Mutating a nanobody against hydroxymethylglutaryl-CoA reductase

The target is hydroxymethylglutaryl-CoA reductase from a Gemmatimonadota bacterium, possibly a single domain of it: MEIDLALTADAATIDAAGKLNLLGVFDQISAARFPARHGRLTLVLRFTGGVADAGTHELTIKLMTPSGAELVAIRGELNVSPGRGSIQTGIRVPHVINMDGLVFQEAGVHTFEILVNDRHQATLPLTIAQQGPVS

The starting binder is a nanobody, numbered sequentially along its chain: QVQLQESGGGLVQAGGSLRLSCAASRSISGFLAMNWYRQPPGMQRELVATIKRDGGTKYADSVKGRFTISRDRARNTVYLQMNSLKPEDTGVYYCNAKAKLGNTPFTIIYWGQGTQVTVSS

Here is the predicted structure of the unmutated complex.
Amino acid sequence: MEIDLALTADAATIDAAGKLNLLGVFDQISAARFPARHGRLTLVLRFTGGVADAGTHELTIKLMTPSGAELVAIRGELNVSPGRGSIQTGIRVPHVINMDGLVFQEAGVHTFEILVNDRHQATLPLTIAQQGPVS
Amino acid sequence: QVQLQESGGGLVQAGGSLRLSCAASRSISGFLAMNWYRQPPGMQRELVATIKRDGGTKYADSVKGRFTISRDRARNTVYLQMNSLKPEDTGVYYCNAKAKLGNTPFTIIYWGQGTQVTVSS
């Protein structure tokens, strides 16, 4: 199982036909003061694989600070079924993960480290930029 | 969402006691579990103690009988009572909290910033 799409956005949906809709894709959050609370962060991932990858996979997403500390981690099972409309092409499964009210303790480049079955599959940077001097 | 703040660390002589506190910015009643971890100098972070939502507890073998995890739901705080401290207990102690991520089958784990514990011989 691999990841062919990883991004952060203001919002995302997956419609009844399986289409992914993205609103407000970004890679930077600006904050004047720390700790800084961000209202909603939507993480969008798309998993790819062959038909042999159908089944249950363990997903771990770690948000790492610039200093190397783990700010949060998300864990769960990813259940992948063979597609009804796809006979031969394998698996392409989007996932939308909403994180509300994340609190960032420091400016700098944070990273999402994405693991499937305890194996690293992707790194997604997110810059937390300081917006001017802190009063 | 959730901020965790550890306190109560410090310098203590071997055989002494400390109580660590982990204050949450919101109610702890909804968390699936809260944990204490420690990171000894130059080593990986290791699990020390767990308290589950139902009150069940677990401890690392190295601390059984010496450490007690407890909570005060009214104060949104989890404690680690550390007795009979040894130099080997030296490290940065971290609190974390495990919660359900919205209505999804996923969980989210929040980490505190850590508090230093130093046990001198």
């Amino acid at each position: 199982m691999e990841i062919d799409l990883a991004l952060t956005a203001d919002a995302a949906t997956i419609d009844a036909a399986g289409k992914l809709n993205l609103l407000g894709v970004f890679d930077q959050i600006s904050a004047a003061r720390f700790p800084a609370r961000h209202g909603r962060l939507t993480l969008v991932l798309r998993f790819t694989g062959g038909v042999a990858d159908a089944g249950t996979h363990e997903l771990t997403i770690k948000l790492m600070t610039p200093s190397g500390a783990e700010l949060v981690a998300i864990r769960g099972e990813l259940n992948v079924s063979p597609g009804r409309g796809s006979i031969q092409t394998g698996i392409r499964v989007p996932h939308v993960i909403n994180m509300d009210g994340l609190v960032f303790q420091e400016a700098g480049v944070h990273t999402f480290e994405i693991l499937v079955n305890d194996r690293h599959q992707a790194t997604l940077p997110l810059t937390i930029a300081q917006q001017g001097p802190v009063s | 969402q959730v901020q965790l703040q550890e306190s109560g660390g410090g310098l203590v002589q071997a055989g002494g006691s400390l109580r660590l506190s982990c204050a949450a910015s919101r109610s702890i009643s909804g968390f699936l579990a809260m944990n204490w971890y420690r990171q000894p100098p130059g080593m990986q972070r290791e699990l020390v103690a767990t308290i589950k939502r139902d009150g069940g507890t677990k401890y690392a073998d190295s601390v059984k009988g010496r450490f007690t995890i407890s909570r005060d739901r009214a104060r949104n705080t989890v404690y680690l009572q550390m007795n009979s401290l040894k130099p080997e207990d030296t490290g940065v102690y971290y609190c974390n909290a495990k919660a359900k991520l919205g209505n999804t089958p996923f969980t989210i784990i929040y980490w505190g910033q850590g508090t230093q514990v130093t046990v001198s011989s």

All structures and effects described here are computed from a structural model, and none has been verified by measurement.

What does I108R do in the binder's CDR3 loop? Predicted binding is greatly reduced. I108 rests against V72 and I74 on a strand of the target, whereas the arginine variant has no reliable pose. A long, charged side chain is probably a poor partner for these hydrophobic residues.

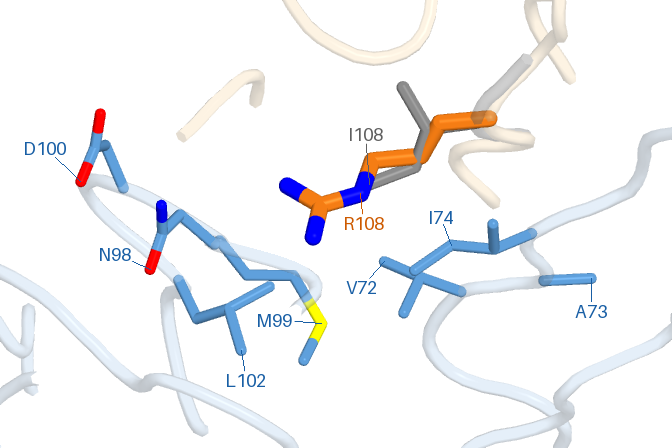
I108R is overlaid on the earlier pose near target V72 and I74, with the old side chain gray, the new one orange and target residues blue. In every panel, a dashed line is a polar contact in that particular model; some don't hold up in repeat predictions, and the text doesn't count them.

How does Y110G, also in CDR3, compare with the starting design? It scores far below it in predicted binding. The binder's Y110 lies against target V72, and with glycine the model cannot place the binder confidently. Removing the entire side chain may both give up that contact and make the backbone too flexible.

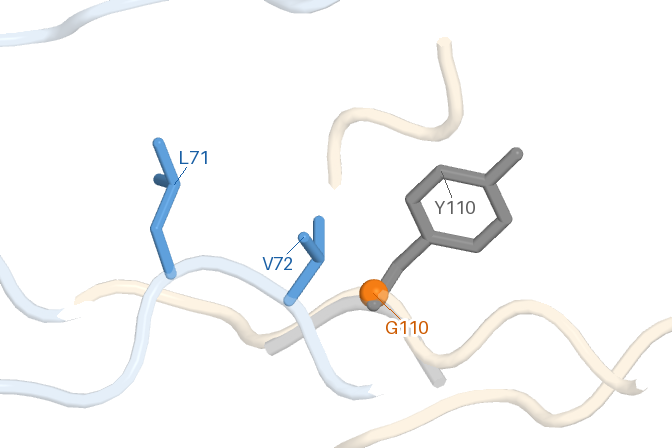
Y110G is overlaid on the earlier pose beside target L71 and V72.

What happens with the CDR3 mutation L101Y? It is predicted to be deleterious. The binder's L101 makes a hydrophobic contact with target I74, but the tyrosine variant's position is uncertain. A rigid ring with a polar tip may fit this spot less well than leucine.

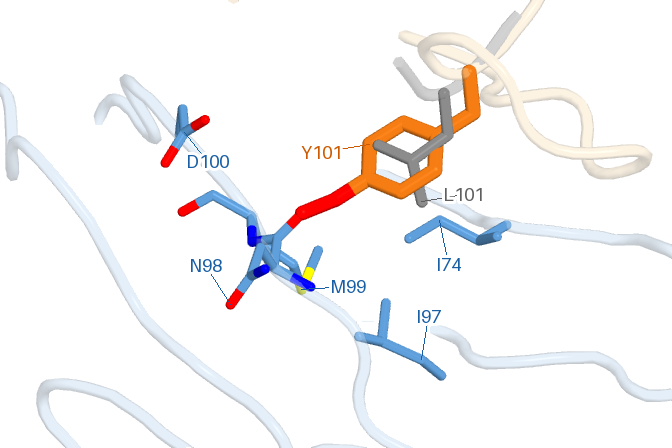
L101Y is shown with target I74, I97 and N98.

And if binder position 110 receives a larger ring, with Y110W? Predicted binding is essentially unchanged. Tryptophan leans on target V72 just as tyrosine does, so the extra surface appears to add nothing useful. The starting sequence remains the best design so far.

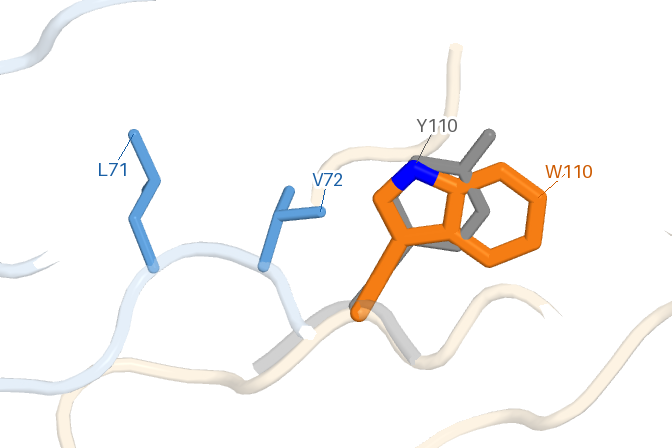
Y110W is shown with target L71 and V72.

What is the effect of I109R, one residue earlier in CDR3? This mutation is predicted to diminish binding. The binder's I109 forms a backbone hydrogen bond with target A73, while its side chain lies along target R75. No dependable pose emerges with arginine, which might be repelled by the positive charge of R75.

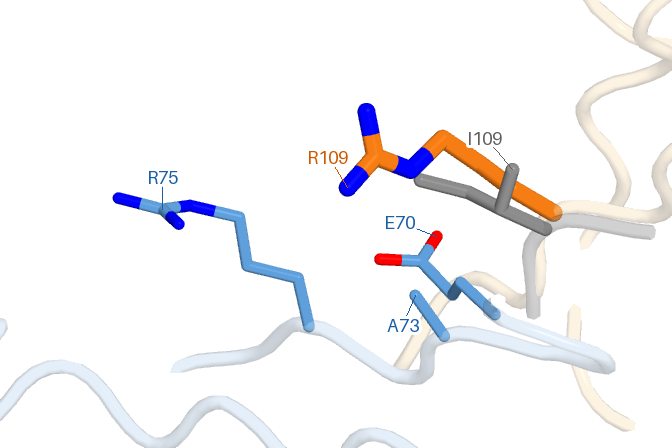
I109R is shown with target E70, A73 and R75.

How does the binder fare with L101F and I109M together? Predicted binding is reduced. The original residues touch target I74 and R75, respectively, and the double mutant cannot be positioned with confidence. Both replacements are hydrophobic, which suggests that shape matters too, although this round cannot tell which mutation is responsible.

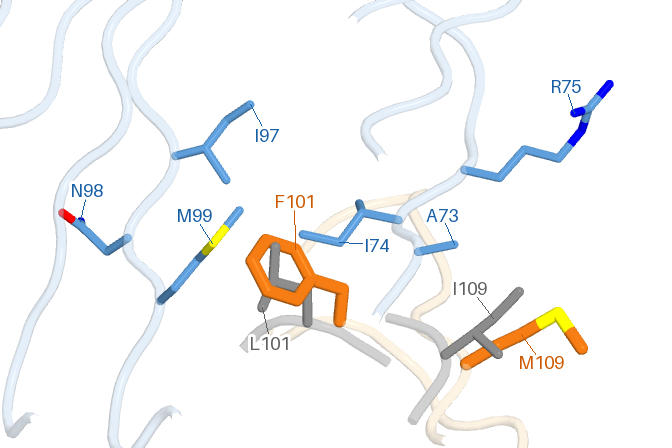
L101F and I109M are shown with target A73, I74, R75 and I97.

What about I109L, which swaps isoleucine for its isomer? It scores below the best design so far in predicted binding. The modelled pose becomes uncertain, leaving the contacts with target A73 and R75 unconfirmed. Isoleucine branches next to the backbone and favors an extended strand, so it may support the pairing with A73 better than leucine in this sequence.

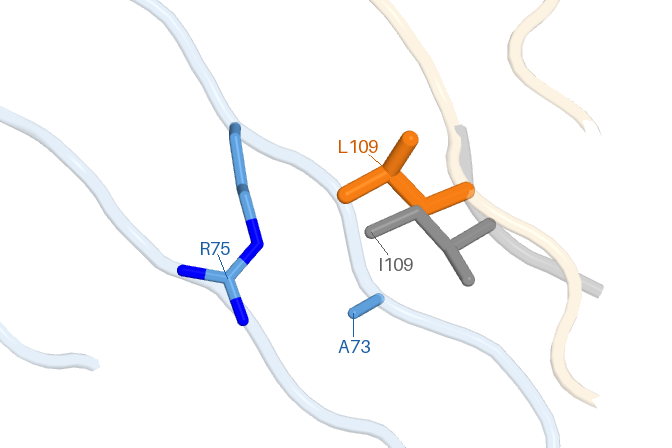
I109L is shown with target A73 and R75.

Does I108V alter the picture? The mutation is predicted to be deleterious. Valine keeps the branching of the binder's I108 but is a carbon shorter, and the model offers no firm pose. Taken with the arginine result, this suggests that the patch formed by target V72 and I74 needs a hydrophobic side chain with enough reach.

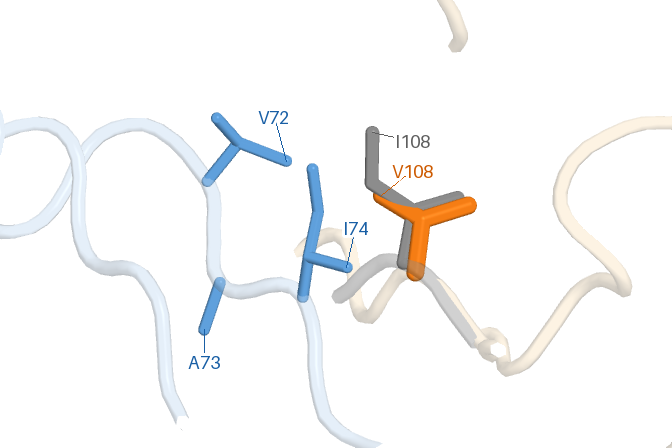
I108V is shown with target V72, A73 and I74.

What follows from T107Y in CDR3? Predicted binding is reduced. The binder's T107 hydrogen bonds to the backbone of target R75 through both its own backbone and its side chain. The tyrosine variant has no trustworthy pose, perhaps because its hydroxyl sits too far out to stand in for threonine's.

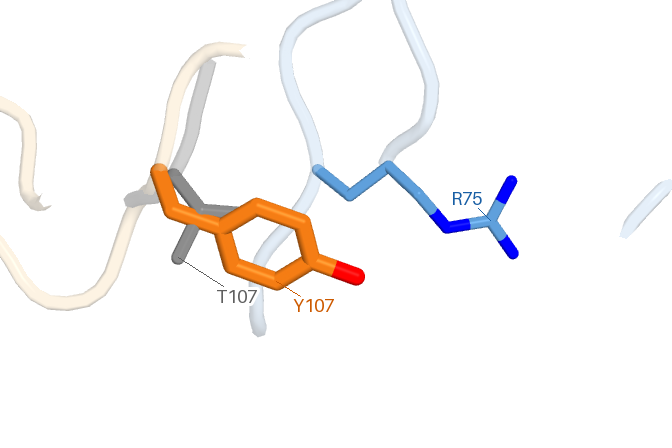
T107Y is shown with target R75.

How does Y110N turn out? It is predicted to boost binding, and it is carried forward in the best design so far. Asparagine only grazes target L71 and V72, and the binder's I108 loses its contact with V72, so the contacts do not explain the gain. The mutations tried at binder position 110 suggest that it benefits from having a side chain but does not need a ring.

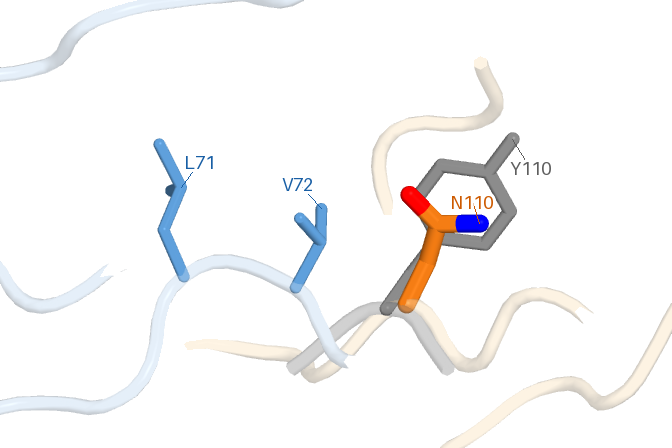
Y110N is shown with target L71 and V72.

With N110 in place, what does I109S do to the binder? Predicted binding is sharply reduced. Isoleucine pairs with the backbone of target A73 and covers part of target R75, whereas serine leaves the pose unresolved. In this sequence, a small polar residue may do too little to hold that stretch of CDR3 in shape.

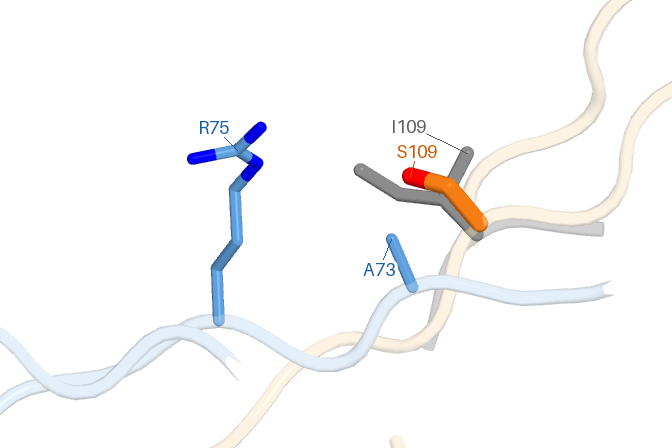
I109S is shown with target A73 and R75.

What comes of combining T107I and I109H? The pair is predicted to be strongly deleterious. These binder positions normally pair with the backbone of target R75 and A73, and the variant has no convincing pose. One mutation removes a hydrogen-bonding hydroxyl and the other introduces a polar ring, but their effects cannot be separated.

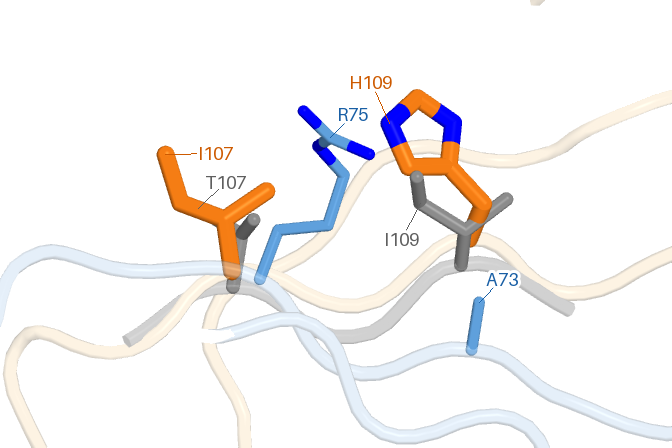
T107I and I109H are overlaid on the earlier pose beside target A73 and R75.

Where do the CDR3 mutations F106Q and I109V leave the design? It scores far below the best design so far in predicted binding. The binder's F106 spreads over target L59, I74, R75, G76 and H95, while I109 lies along R75, and the variant cannot be placed reliably. Losing the broad aromatic face is a plausible cause, though the shorter valine may contribute.

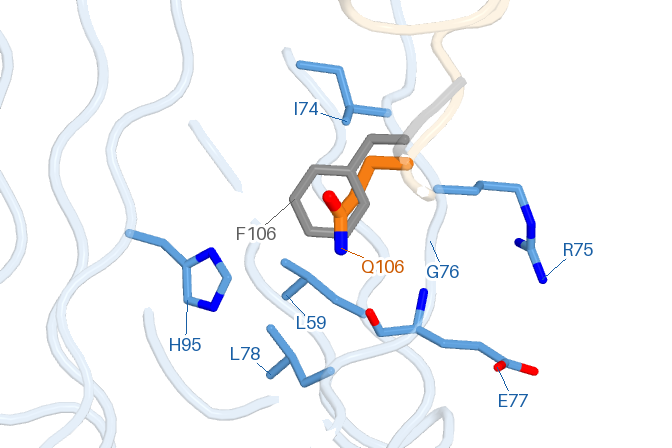
F106Q is overlaid on the earlier pose among target L59, I74, R75, G76 and H95.

What if K98V, in CDR3, is made together with I109S? Predicted binding is greatly improved, and both mutations join N110 in the best design so far. Neither lysine nor valine at binder position 98 touches the target steadily. S109 keeps the backbone bond to target A73 but gives up the packing against R75. Elsewhere, the binder's Q1 gains contact with target V72 and V103, including a hydrogen bond to the V103 backbone, while the side chain of binder T107 loses its bond to the R75 backbone.

Since I109S alone greatly reduces predicted binding in the same background, K98V makes the difference between the two variants. Valine favors strands and may stabilize the base of CDR3, allowing serine to be accommodated. That is an inference, and K98V is not tested alone.

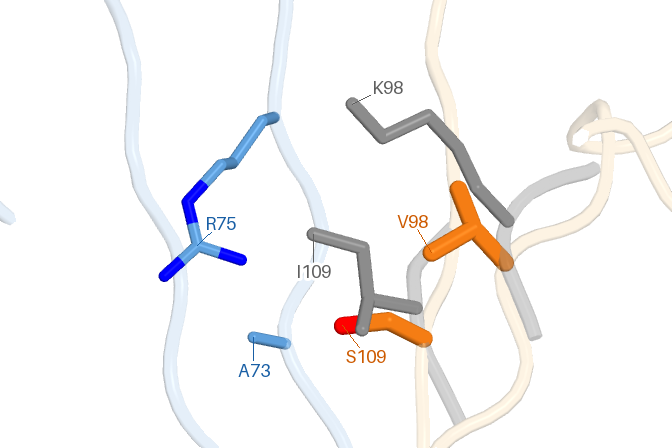
K98V and I109S are shown with target A73 and R75.

What does an added hydroxyl do, in the binder mutation F106Y? It is predicted to be beneficial and becomes part of the best design so far. Tyrosine retains the ring's contacts with target L59, I74, R75 and G76, and it also rests against target H95 and hydrogen bonds to it. The gain probably comes from keeping the aromatic surface while offering the histidine a polar partner.

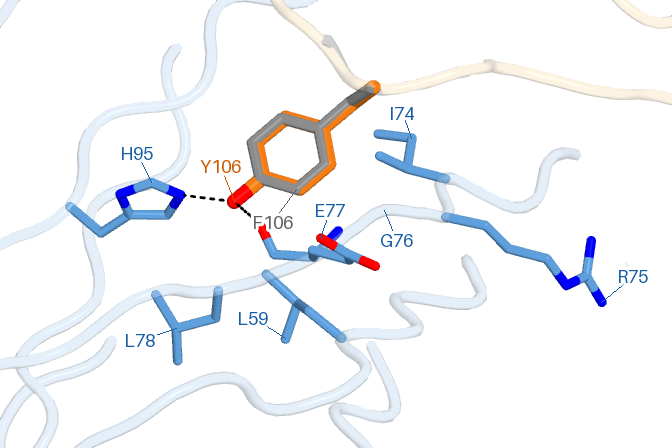
F106Y is shown with target L59, I74, R75, G76 and H95.

How does the binder respond to S109G? The mutation is predicted to diminish binding severely. In the design carrying Y106, S109 supplements its backbone pairing with side-chain hydrogen bonds to target R75 and the backbone of target A73. Glycine cannot make those side-chain bonds and may loosen the strand, which would fit the absence of a settled pose.

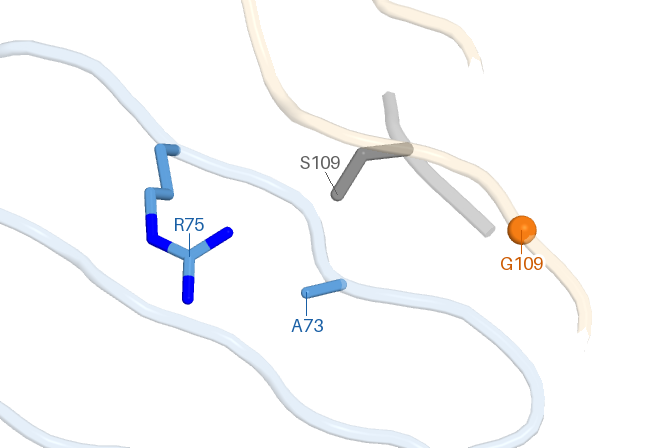
S109G is overlaid on the earlier pose beside target A73 and R75.

What happens when Y106D accompanies I108L? Predicted binding is greatly reduced. The binder's Y106 covers the surface from target L59 to H95 and I108 sits on target V72 and I74, but the double mutant's pose is uncertain. Aspartate puts a small charged group on a largely nonpolar patch, and leucine reshapes the neighboring contact. Either or both could account for the loss.

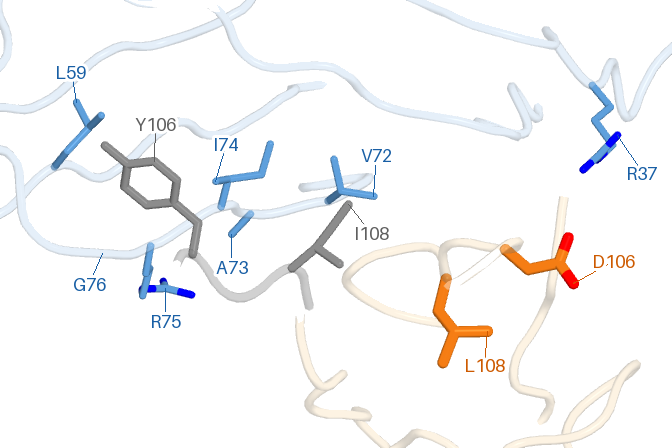
Y106D and I108L are overlaid on the earlier pose near target L59, V72, I74 and R75.

Does P105G in CDR3 make a difference? It is predicted to be neutral and is not carried forward. Neither proline nor glycine at this binder position makes a lasting contact with the target. The adjacent Y106 picks up a contact with target I97, with no clear benefit.

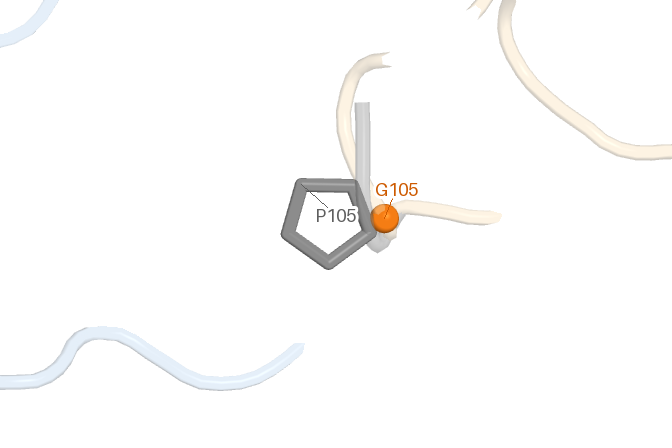
P105G is shown with no target residue close enough to be drawn.

The best design overall carries K98V, F106Y, I109S and Y110N. It scores far above the start in predicted binding, and its interface is modelled with confidence: QVQLQESGGGLVQAGGSLRLSCAASRSISGFLAMNWYRQPPGMQRELVATIKRDGGTKYADSVKGRFTISRDRARNTVYLQMNSLKPEDTGVYYCNAVAKLGNTPYTISNWGQGTQVTVSS

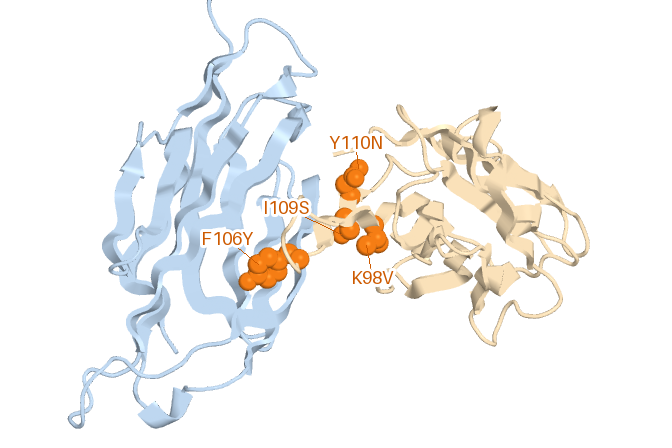
The whole final complex shows the target in pale blue and the binder in pale orange, with side chains that differ from the start as orange spheres.

So what does this target want from a binder? The predictions favor a CDR3 that runs alongside the target strand from V72 to G76, with binder positions 107 and 109 pairing with the backbone of R75 and A73. Along this stretch they favor an aromatic residue at binder position 106, preferably tyrosine to hydrogen bond with target H95, followed by threonine at 107 and isoleucine at 108. Binder I108 covers target V72 and I74, and leucine at binder position 101 also meets I74.

At binder position 109 the preference depends on context: isoleucine does best of those tried with K98, while serine paired with V98 gives the strongest predicted binding. Asparagine is favored over aromatic rings at 110. The binder's framework completes the modelled interface, with Q1 against target V72, G101 and V103, Q3 against target V103 and Q105, and W111 against target E70, although no mutation tests these contacts.

The predictions argue against arginine at binder positions 108 and 109, glycine at 109 and 110, and tyrosine at 101 and 107. Replacing the ring at 106 with a polar or charged side chain also looks unfavorable, though it is tried only alongside other mutations. Even conservative swaps such as I108V and I109L reduce predicted binding, so side-chain shape appears to matter here as well as hydrophobicity.